Client: My target is the sporulation protein YqfC from Clostridiales Family XVII. Incertae Sedis: MSGKGRTIQRFTEILEIPPEVLVNVPRVEVVGHLQFRVENHRGLEQYEPHRVVLRIPDGRLIVTGRELVIGWIDKNELLVTGQVRSLVFKAGNL

The starting antibody Fv is: VH: QVQLVQSGAEVKKPGSSVKVSCKASGYTFTNNAIEWVRQAPGQGLEWMGIILPLDGYTDYNQRFKGRVTITADESTSTAYMELSSLRSEDTAVYYCARANEADGRSLDLWGQGTLVTVSS VL: DIVMTQTPLSLSVTPGQPASISCRSSQSLVGEFLLGYLHWYLQKPGQSPQLLIYEVSNRFSGVPDRFSGSGSGTDFTLKISRVEAEDVGVYYCMQYWNSTSTFGQGTKLEIK

Predicted structure:
Amino acid sequence: MSGKGRTIQRFTEILEIPPEVLVNVPRVEVVGHLQFRVENHRGLEQYEPHRVVLRIPDGRLIVTGRELVIGWIDKNELLVTGQVRSLVFKAGNL
Amino acid sequence: QVQLVQSGAEVKKPGSSVKVSCKASGYTFTNNAIEWVRQAPGQGLEWMGIILPLDGYTDYNQRFKGRVTITADESTSTAYMELSSLRSEDTAVYYCARANEADGRSLDLWGQGTLVTVSS
Amino acid sequence: DIVMTQTPLSLSVTPGQPASISCRSSQSLVGEFLLGYLHWYLQKPGQSPQLLIYEVSNRFSGVPDRFSGSGSGTDFTLKISRVEAEDVGVYYCMQYWNSTSTFGQGTKLEIK
């Protein structure tokens, strides 16, 4: 009897939001002030050492800080390291 | 109803400064960026810079860096562009425009333009 | 700096005929994950510029469907399927990449 896979899958399933929700919401992970990671972004629009702007469904995610550097990026995921000061979700035309 | 209204035309001497105002009405001022664009007589459009009134972020066309300062006053819903050390080639119509950040910073609302004439 | 080059710089068109304006950027506006945008504006004689097309292909509110935009990467096109008298003016493309923007030099459209 193995319950080990079930427990791991439940955390993964909680973190793995259903596909129809995933295309409509970003997932943001912040580790202290040292880094942030975004899943389901809709494109990187601005990247500067003090400012990162991402398109997300129905708006933008604006991150400010210092010495911000992209650790990796692909079509669905962005990792940024550096001194993270603020993260603001901004609806599009408010 | 939704509009940007700019200050009136100005005549300036070389070496002086000009400050053009841009008053927003009919929308929440801090929801959008304001960008500045100029047009010399008979010439094309030239992007000058941007301000986001909500957090004070600015950036400038490198051609103007050091001479242009863009500011905003939330209490009056007004953006300002100040250009210093004026030269005759700064004679132009100066526009402010609202940027729609959700639509790629498209400029969906324009002021009427302010003619600044720099004459010796 | 990204340079935007429009062709032609001047265009004379018989009413009812199509028109096509090209805009090329000195570098791609589509990176692996960094996205820029291209917009089209019309400045009618004696007026402020007005937005026509945003993000390459989307018509702004109130813009007639005879206007269409297309392209990606470095090459972008504005088309007018049937030119009308009120379409006269100067057409500008404008790029957005990262933190700054630049305009093309403009294309003057005249009625023949």
């Amino acid at each position: 009897m193995s319950g080990k896979g079930r427990t791991i899958q439940r955390f993964t399933e909680i973190l793995e939001i259903p596909p129809e929700v995933l295309v409509n919401v970003p997932r943001v992970e912040v580790v202290g002030h040292l880094q942030f990671r975004v899943e389901n972004h809709r494109g990187l629009e601005q990247y500067e050492p003090h400012r990162v702007v991402l398109r997300i469904p129905d708006g933008r995610l604006i991150v400010t800080g210092r010495e911000l550097v992209i650790g990796w990026i692909d079509k669905n995921e962005l990792l940024v390291t550096g001194q993270v000061r603020s993260l603001v979700f901004k609806a599009g035309n408010l | 109803q939704v509009q940007l209204v700019q200050s009136g035309a100005e005549v300036k001497k070389p070496g002086s400064s000009v400050k053009v105002s841009c008053k927003a009405s009919g929308y929440t001022f801090t929801n959008n960026a304001i960008e500045w664009v100029r047009q010399a007589p008979g010439q094309g459009l030239e992007w000058m810079g941007i301000i986001l009134p909500l957090d004070g972020y600015t950036d400038y066309n490198q051609r103007f860096k050091g001479r242009v300062t863009i500011t905003a006053d939330e209490s009056t819903s007004t953006a300002y562009m100040e250009l210093s050390s004026l030269r005759s080639e700064d004679t132009a119509v100066y526009y402010c425009a609202r940027a729609n950040e959700a639509d790629g910073r498209s400029l969906d609302l324009w002021g009427q333009g302010t003619l600044v004439t720099v004459s010796s | 700096d990204i340079v935007m080059t429009q062709t032609p710089l001047s265009l004379s068109v018989t009413p009812g005929q199509p028109a096509s304006i090209s805009c090329r950027s000195s570098q791609s506006l589509v990176g692996e994950f960094l996205l820029g945008y291209l917009h089209w504006y019309l400045q009618k004689p004696g007026q402020s510029p007005q937005l026509l097309i945003y993000e390459v292909s989307n018509r702004f509110s109130g813009v007639p469907d005879r206007f269409s935009g297309s392209g990606s990467g470095t090459d972008f096109t504005l088309k007018i399927s049937r030119v009308e008298a009120e379409d006269v003016g100067v057409y500008y493309c404008m790029q957005y990449w990262n933190s700054t923007s630049t305009f093309g030099q403009g294309t003057k459209l005249e009625i023949k």

Where does it sit?

Consultant: On the target's strands, mainly along Gly43 to Glu48, with the basic Arg51, Arg55, Arg60 and Lys90 nearby. Numbering is sequential along each chain and follows no antibody scheme. Every structure and effect here is computed rather than measured, with outcomes taken from a model's scoring of the interface.

Client: What does light-chain Phe33Met + Tyr96Trp do?

Consultant: It ranks far worse than the start, our incumbent. Phe33 lies against target Ile73 and pairs backbones with target Leu44, while Tyr96 hydrogen-bonds to the backbone of target Glu45. The variant cannot be placed reliably, so its contacts are unknown and neither mutation can be singled out.

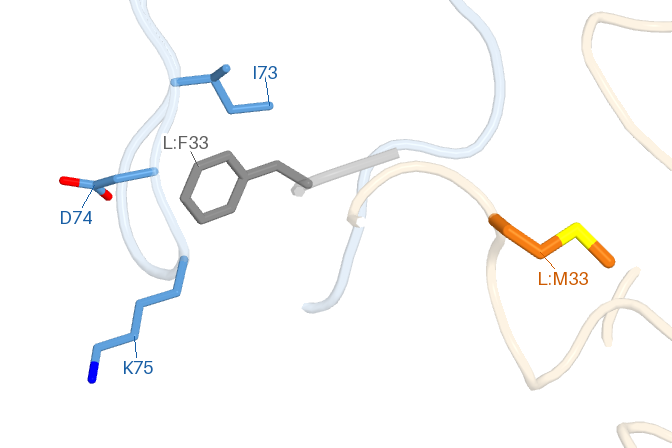
Light-chain Phe33Met is overlaid on the incumbent's pose near target Ile73, with the old side chain gray, the new one orange and target residues blue. Throughout, dashed lines are the polar contacts of just the one model drawn; the description keeps to bonds found in a majority of the models.

Client: And heavy-chain Asn31Gln + light-chain Phe33Trp?

Consultant: Predicted binding is weaker. Asn31 hydrogen-bonds to the backbone of target Leu94. A longer amide there, or a larger ring beside target Ile73, may fit poorly, but the modelled pose is too uncertain to tell.

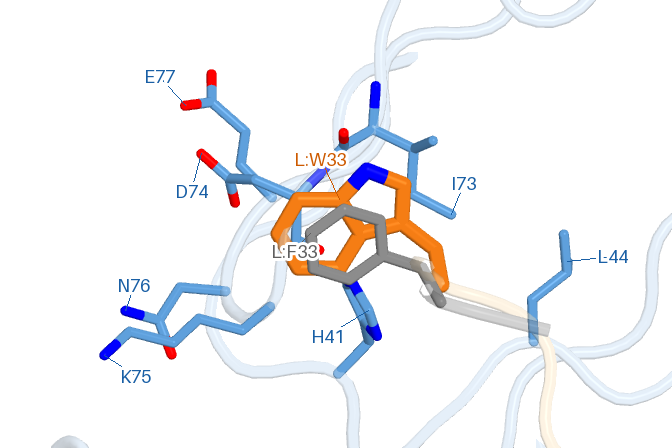
Light-chain Phe33Trp is overlaid on the incumbent's pose near target Leu44 and Ile73.

Client: What about light-chain Leu34Thr?

Consultant: It ranks worse. Leu34 rests against target Leu44, and the shorter, more polar threonine plausibly gives up that hydrophobic contact, though there is no dependable pose to confirm it.

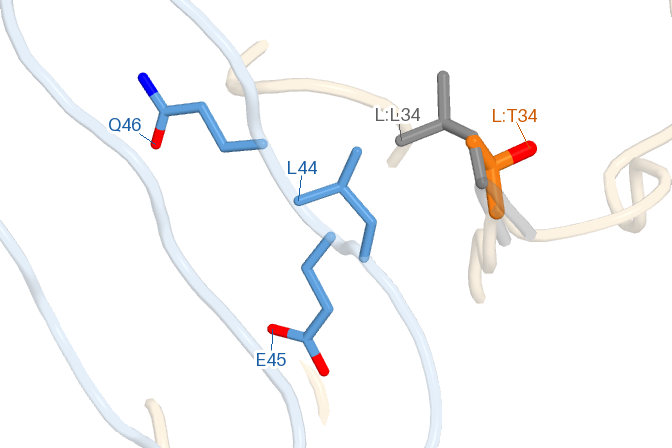
Light-chain Leu34Thr is shown with target Leu44, Glu45 and Gln46.

Client: How does heavy-chain Asn32Glu + Arg105Tyr fare?

Consultant: Predicted affinity is far higher, making this the incumbent. Position 32 hydrogen-bonds to target Asn93 with either residue. Arg105 has no lasting partner, whereas Tyr105 lies against target Glu45 and hydrogen-bonds to it. Heavy-chain Tyr57 also gains packing against target Gln46, while light-chain Tyr96 loses its hydrogen bond. The contacts suggest Tyr105 matters more, but the mutations arrive together.

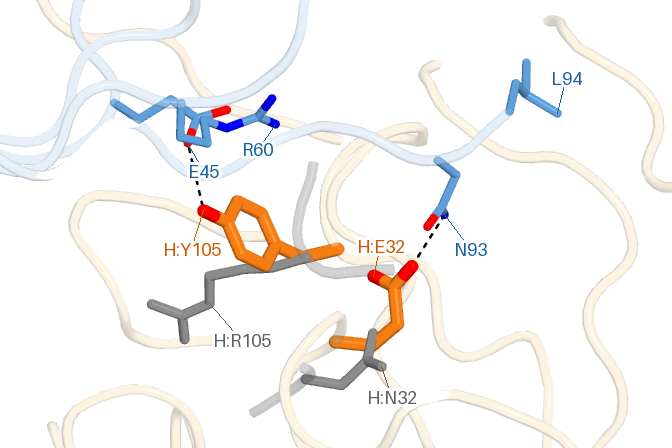
Heavy-chain Asn32Glu + Arg105Tyr is shown with target Glu45, Arg60 and Asn93.

Client: What happens with light-chain Asn98Val?

Consultant: It is a far poorer predicted binder. Asn98 sits against target Gln46 and hydrogen-bonds to the backbone of target Tyr47. Valine's side chain cannot make that bond and only grazes target Glu45, which probably explains the drop. Other contacts shift too, and the salt bridge from light-chain Glu55 to target Arg55 is lost.

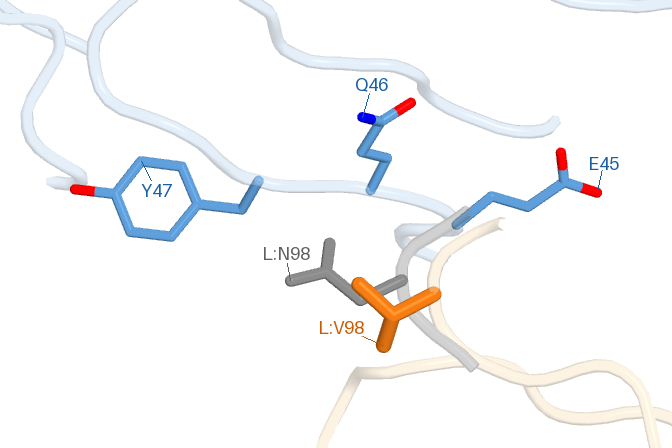
Light-chain Asn98Val is shown with target Glu45, Gln46 and Tyr47.

Client: And heavy-chain Leu54Ile + light-chain Leu35Gly?

Consultant: That ranks far worse. Leu54 contacts target Lys90, while Leu35 nestles among target Gly43, Leu44, Glu45 and Arg55 and pairs backbones with Leu44. Glycine would remove that packing and might loosen the loop, but without a trustworthy pose or separate variants, the cause stays open.

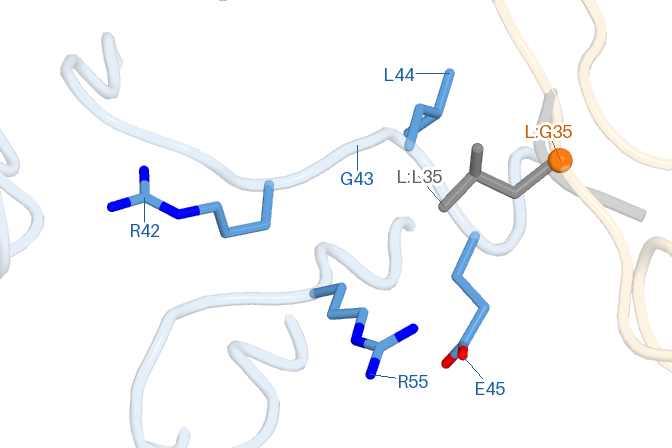
Light-chain Leu35Gly is shown with target Gly43, Leu44, Glu45 and Arg55.

Client: What does heavy-chain Leu52Asp do?

Consultant: It is superior by the score and becomes the incumbent. Leucine only brushes target Arg51, whereas aspartate forms salt bridges with target Arg51 and Lys90. A short acidic side chain appears well matched to this basic patch.

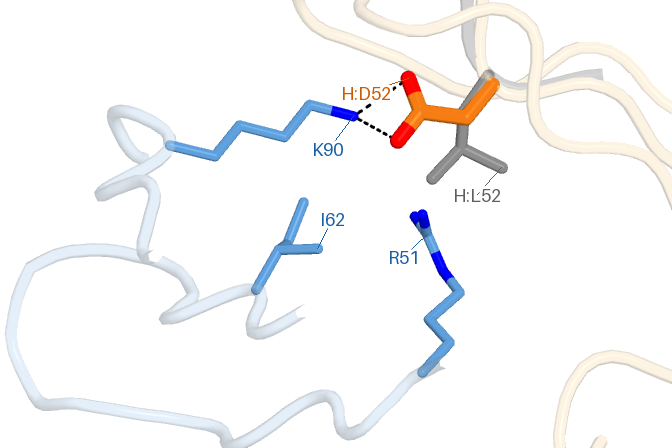
Heavy-chain Leu52Asp is shown with target Arg51, Ile62 and Lys90.

Client: How about heavy-chain Tyr57Phe + light-chain Glu55Leu?

Consultant: Predicted affinity is about the same, so the incumbent stays. Phe57 loses the hydrogen bonds to target Gln46 and Glu48 but keeps its ring against target Gln46 and Arg51. Leu55 gives up the salt bridge to target Arg55. These polar contacts seem dispensable, unless the mutations offset each other.

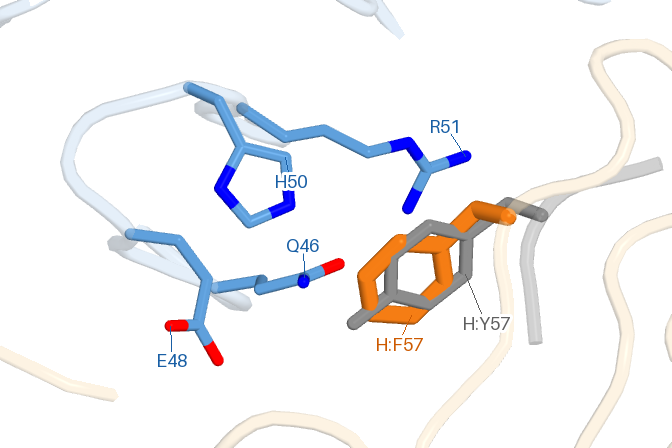
Heavy-chain Tyr57Phe is shown with target Gln46, Glu48 and Arg51.

Client: And heavy-chain Tyr105Asp?

Consultant: Predicted binding is far weaker. In the incumbent, Tyr105 covers target Glu45 and hydrogen-bonds to both it and target Arg60. Aspartate forms a salt bridge with Arg60 but puts negative charge beside Glu45, and light-chain Leu34, Leu35 and Tyr37 lose their packing against that glutamate. Repulsion and lost packing probably outweigh the gains, which include new contacts from heavy-chain Glu101.

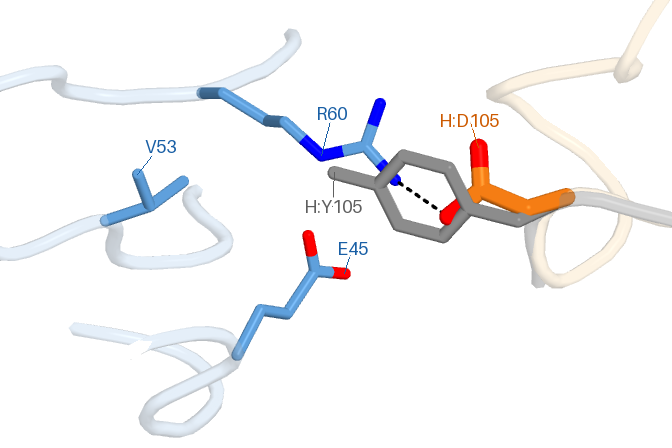
Heavy-chain Tyr105Asp is shown with target Glu45, Val53 and Arg60.

Client: What about heavy-chain Tyr57Ile + light-chain Ser99Thr?

Consultant: By the score, it is far inferior. Ile57 still meets target Arg51, but loses the packing against target Gln46 and the hydrogen bonds. Thr99 contacts Gln46 as serine does. Since the Phe57 variant holds level, the missing ring is the likelier cause, although no variant isolates it.

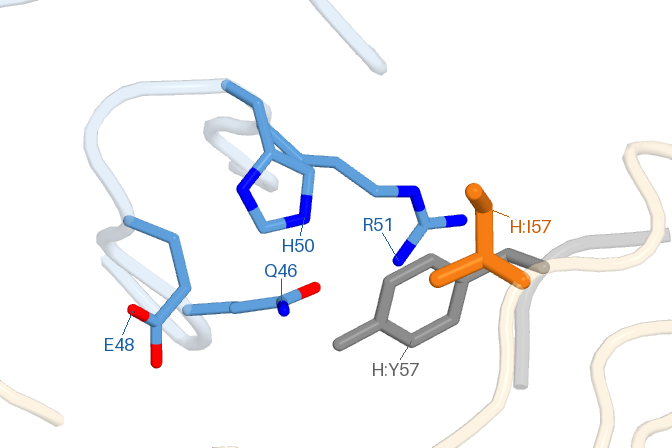
Heavy-chain Tyr57Ile is shown with target Gln46, Glu48 and Arg51.

Client: How does heavy-chain Glu32Asp + light-chain Ser99Gly compare?

Consultant: It ranks about level and is not carried forward. In the incumbent, Glu32 only skims target Lys90 and Asn93, and Asp32 just skims Lys90. Gly99 trades serine's packing against target Gln46 for glancing contact with it and target Glu45. Both side chains look peripheral.

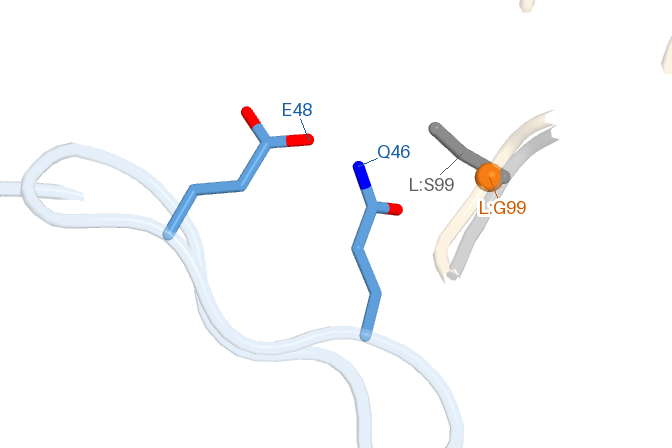
Light-chain Ser99Gly is shown with target Gln46 and Glu48.

Client: And heavy-chain Tyr105Pro + light-chain Leu35Ser?

Consultant: Predicted affinity is far lower. Pro105 still touches target Glu45 but lacks tyrosine's hydrogen bonds. Ser35 keeps the backbone pairing with target Leu44 yet loses the packing along target Gly43 to Glu45. Either loss, or both, could be responsible.

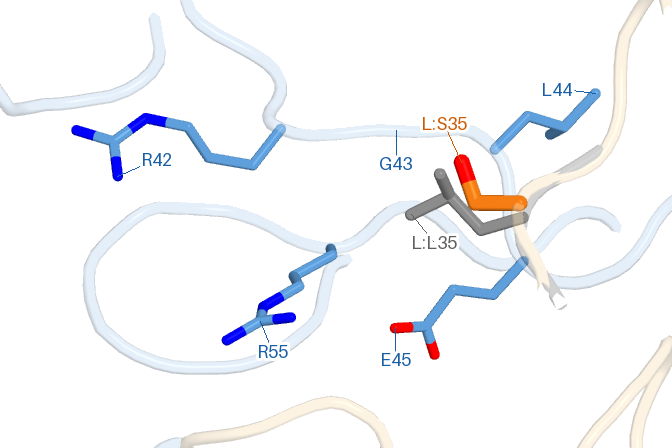
Light-chain Leu35Ser is shown with target Gly43, Leu44 and Glu45.

Client: What does heavy-chain Leu54Ile + Asp59His do?

Consultant: It is a better predicted binder and takes over as incumbent. Ile54 leans on target Lys90 just as leucine does. Asp59 sits close to the like-charged target Glu48, which His59 touches only lightly. Heavy-chain Tyr57 gains packing against Glu48, and light-chain Ser99 gains a hydrogen bond to target Gln46. Relief of repulsion is a plausible reason, though Ile54 may contribute.

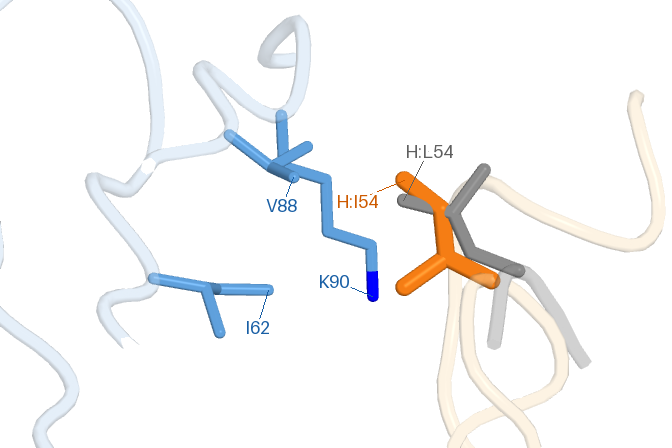
Heavy-chain Leu54Ile is shown with target Ile62, Val88 and Lys90.

Client: How about heavy-chain Asp55Trp?

Consultant: The variant ranks far worse. Asp55 forms a salt bridge with target Arg51, whereas tryptophan settles against target Val88. The new hydrophobic contact apparently cannot replace the charge pair.

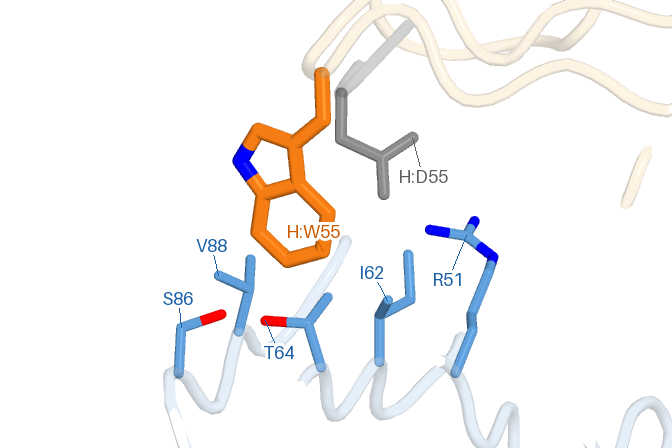
Heavy-chain Asp55Trp is shown with target Arg51 and Val88.

Client: And heavy-chain Thr30Asp + light-chain Leu35Phe?

Consultant: Predicted binding is weaker. Position 30 hardly reaches target Lys90 with either residue. Phe35 retains the backbone bond to target Leu44 but loses leucine's packing against target Gly43 and Glu45. That suggests shape matters here as well as hydrophobicity, though Asp30 cannot be ruled out.

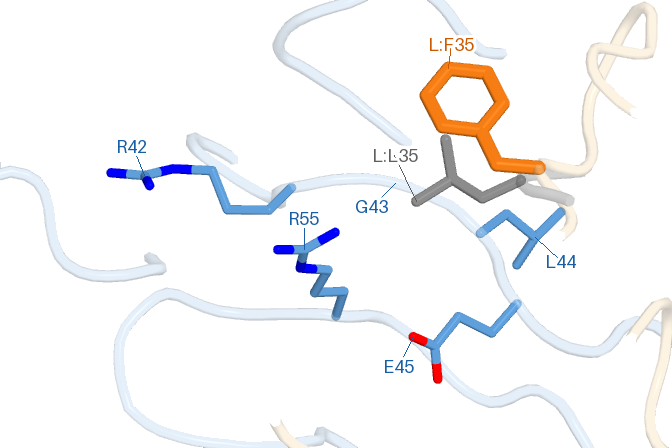
Light-chain Leu35Phe is shown with target Gly43, Leu44 and Glu45.

Client: Which design ranks best overall?

Consultant: The one carrying heavy-chain Asn32Glu + Leu52Asp + Leu54Ile + Asp59His + Arg105Tyr, with the light chain unchanged. It ranks far better than the start, and its interface is confidently predicted. Its sequence is: VH: QVQLVQSGAEVKKPGSSVKVSCKASGYTFTNEAIEWVRQAPGQGLEWMGIIDPIDGYTHYNQRFKGRVTITADESTSTAYMELSSLRSEDTAVYYCARANEADGYSLDLWGQGTLVTVSS VL: DIVMTQTPLSLSVTPGQPASISCRSSQSLVGEFLLGYLHWYLQKPGQSPQLLIYEVSNRFSGVPDRFSGSGSGTDFTLKISRVEAEDVGVYYCMQYWNSTSTFGQGTKLEIK

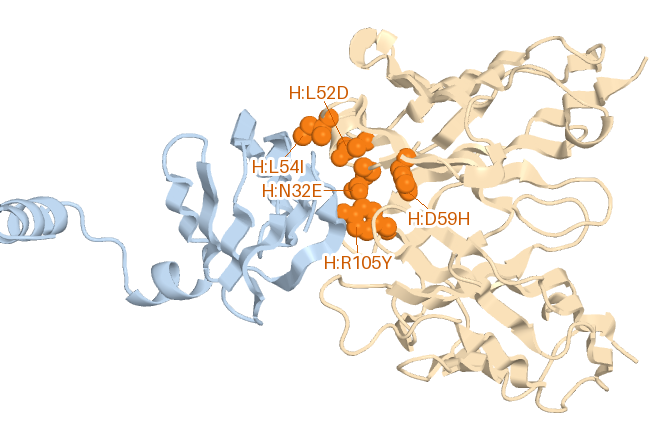
The whole final complex is shown with the target pale blue, the binder pale orange and side chains that differ from the start as orange spheres.

Client: So what does this target want from a binder?

Consultant: The predictions favor acidic side chains facing target Arg51 and Lys90, supplied by heavy-chain Asp52, Asp55 and Glu101. They also favor an aromatic ring at heavy-chain 57, against target Gln46 and Arg51, and tyrosine at heavy-chain 105, linking target Glu45 and Arg60.

Along target Gly43 to Tyr47, they favor keeping light-chain Leu34 and Leu35 for packing and light-chain Asn98 for its hydrogen bond, with light-chain Phe33 against target Ile73 nearby. The evidence for light-chain 33 and 35 and heavy-chain 57 and 59 comes only from paired mutations.

They disfavor acids at heavy-chain 105 and probably 59, beside target Glu45 and Glu48, and hydrophobic replacements for heavy-chain Asp55 or light-chain Asn98. Negative charge is expected to help where it faces the basic patch and stays clear of the target's own glutamates.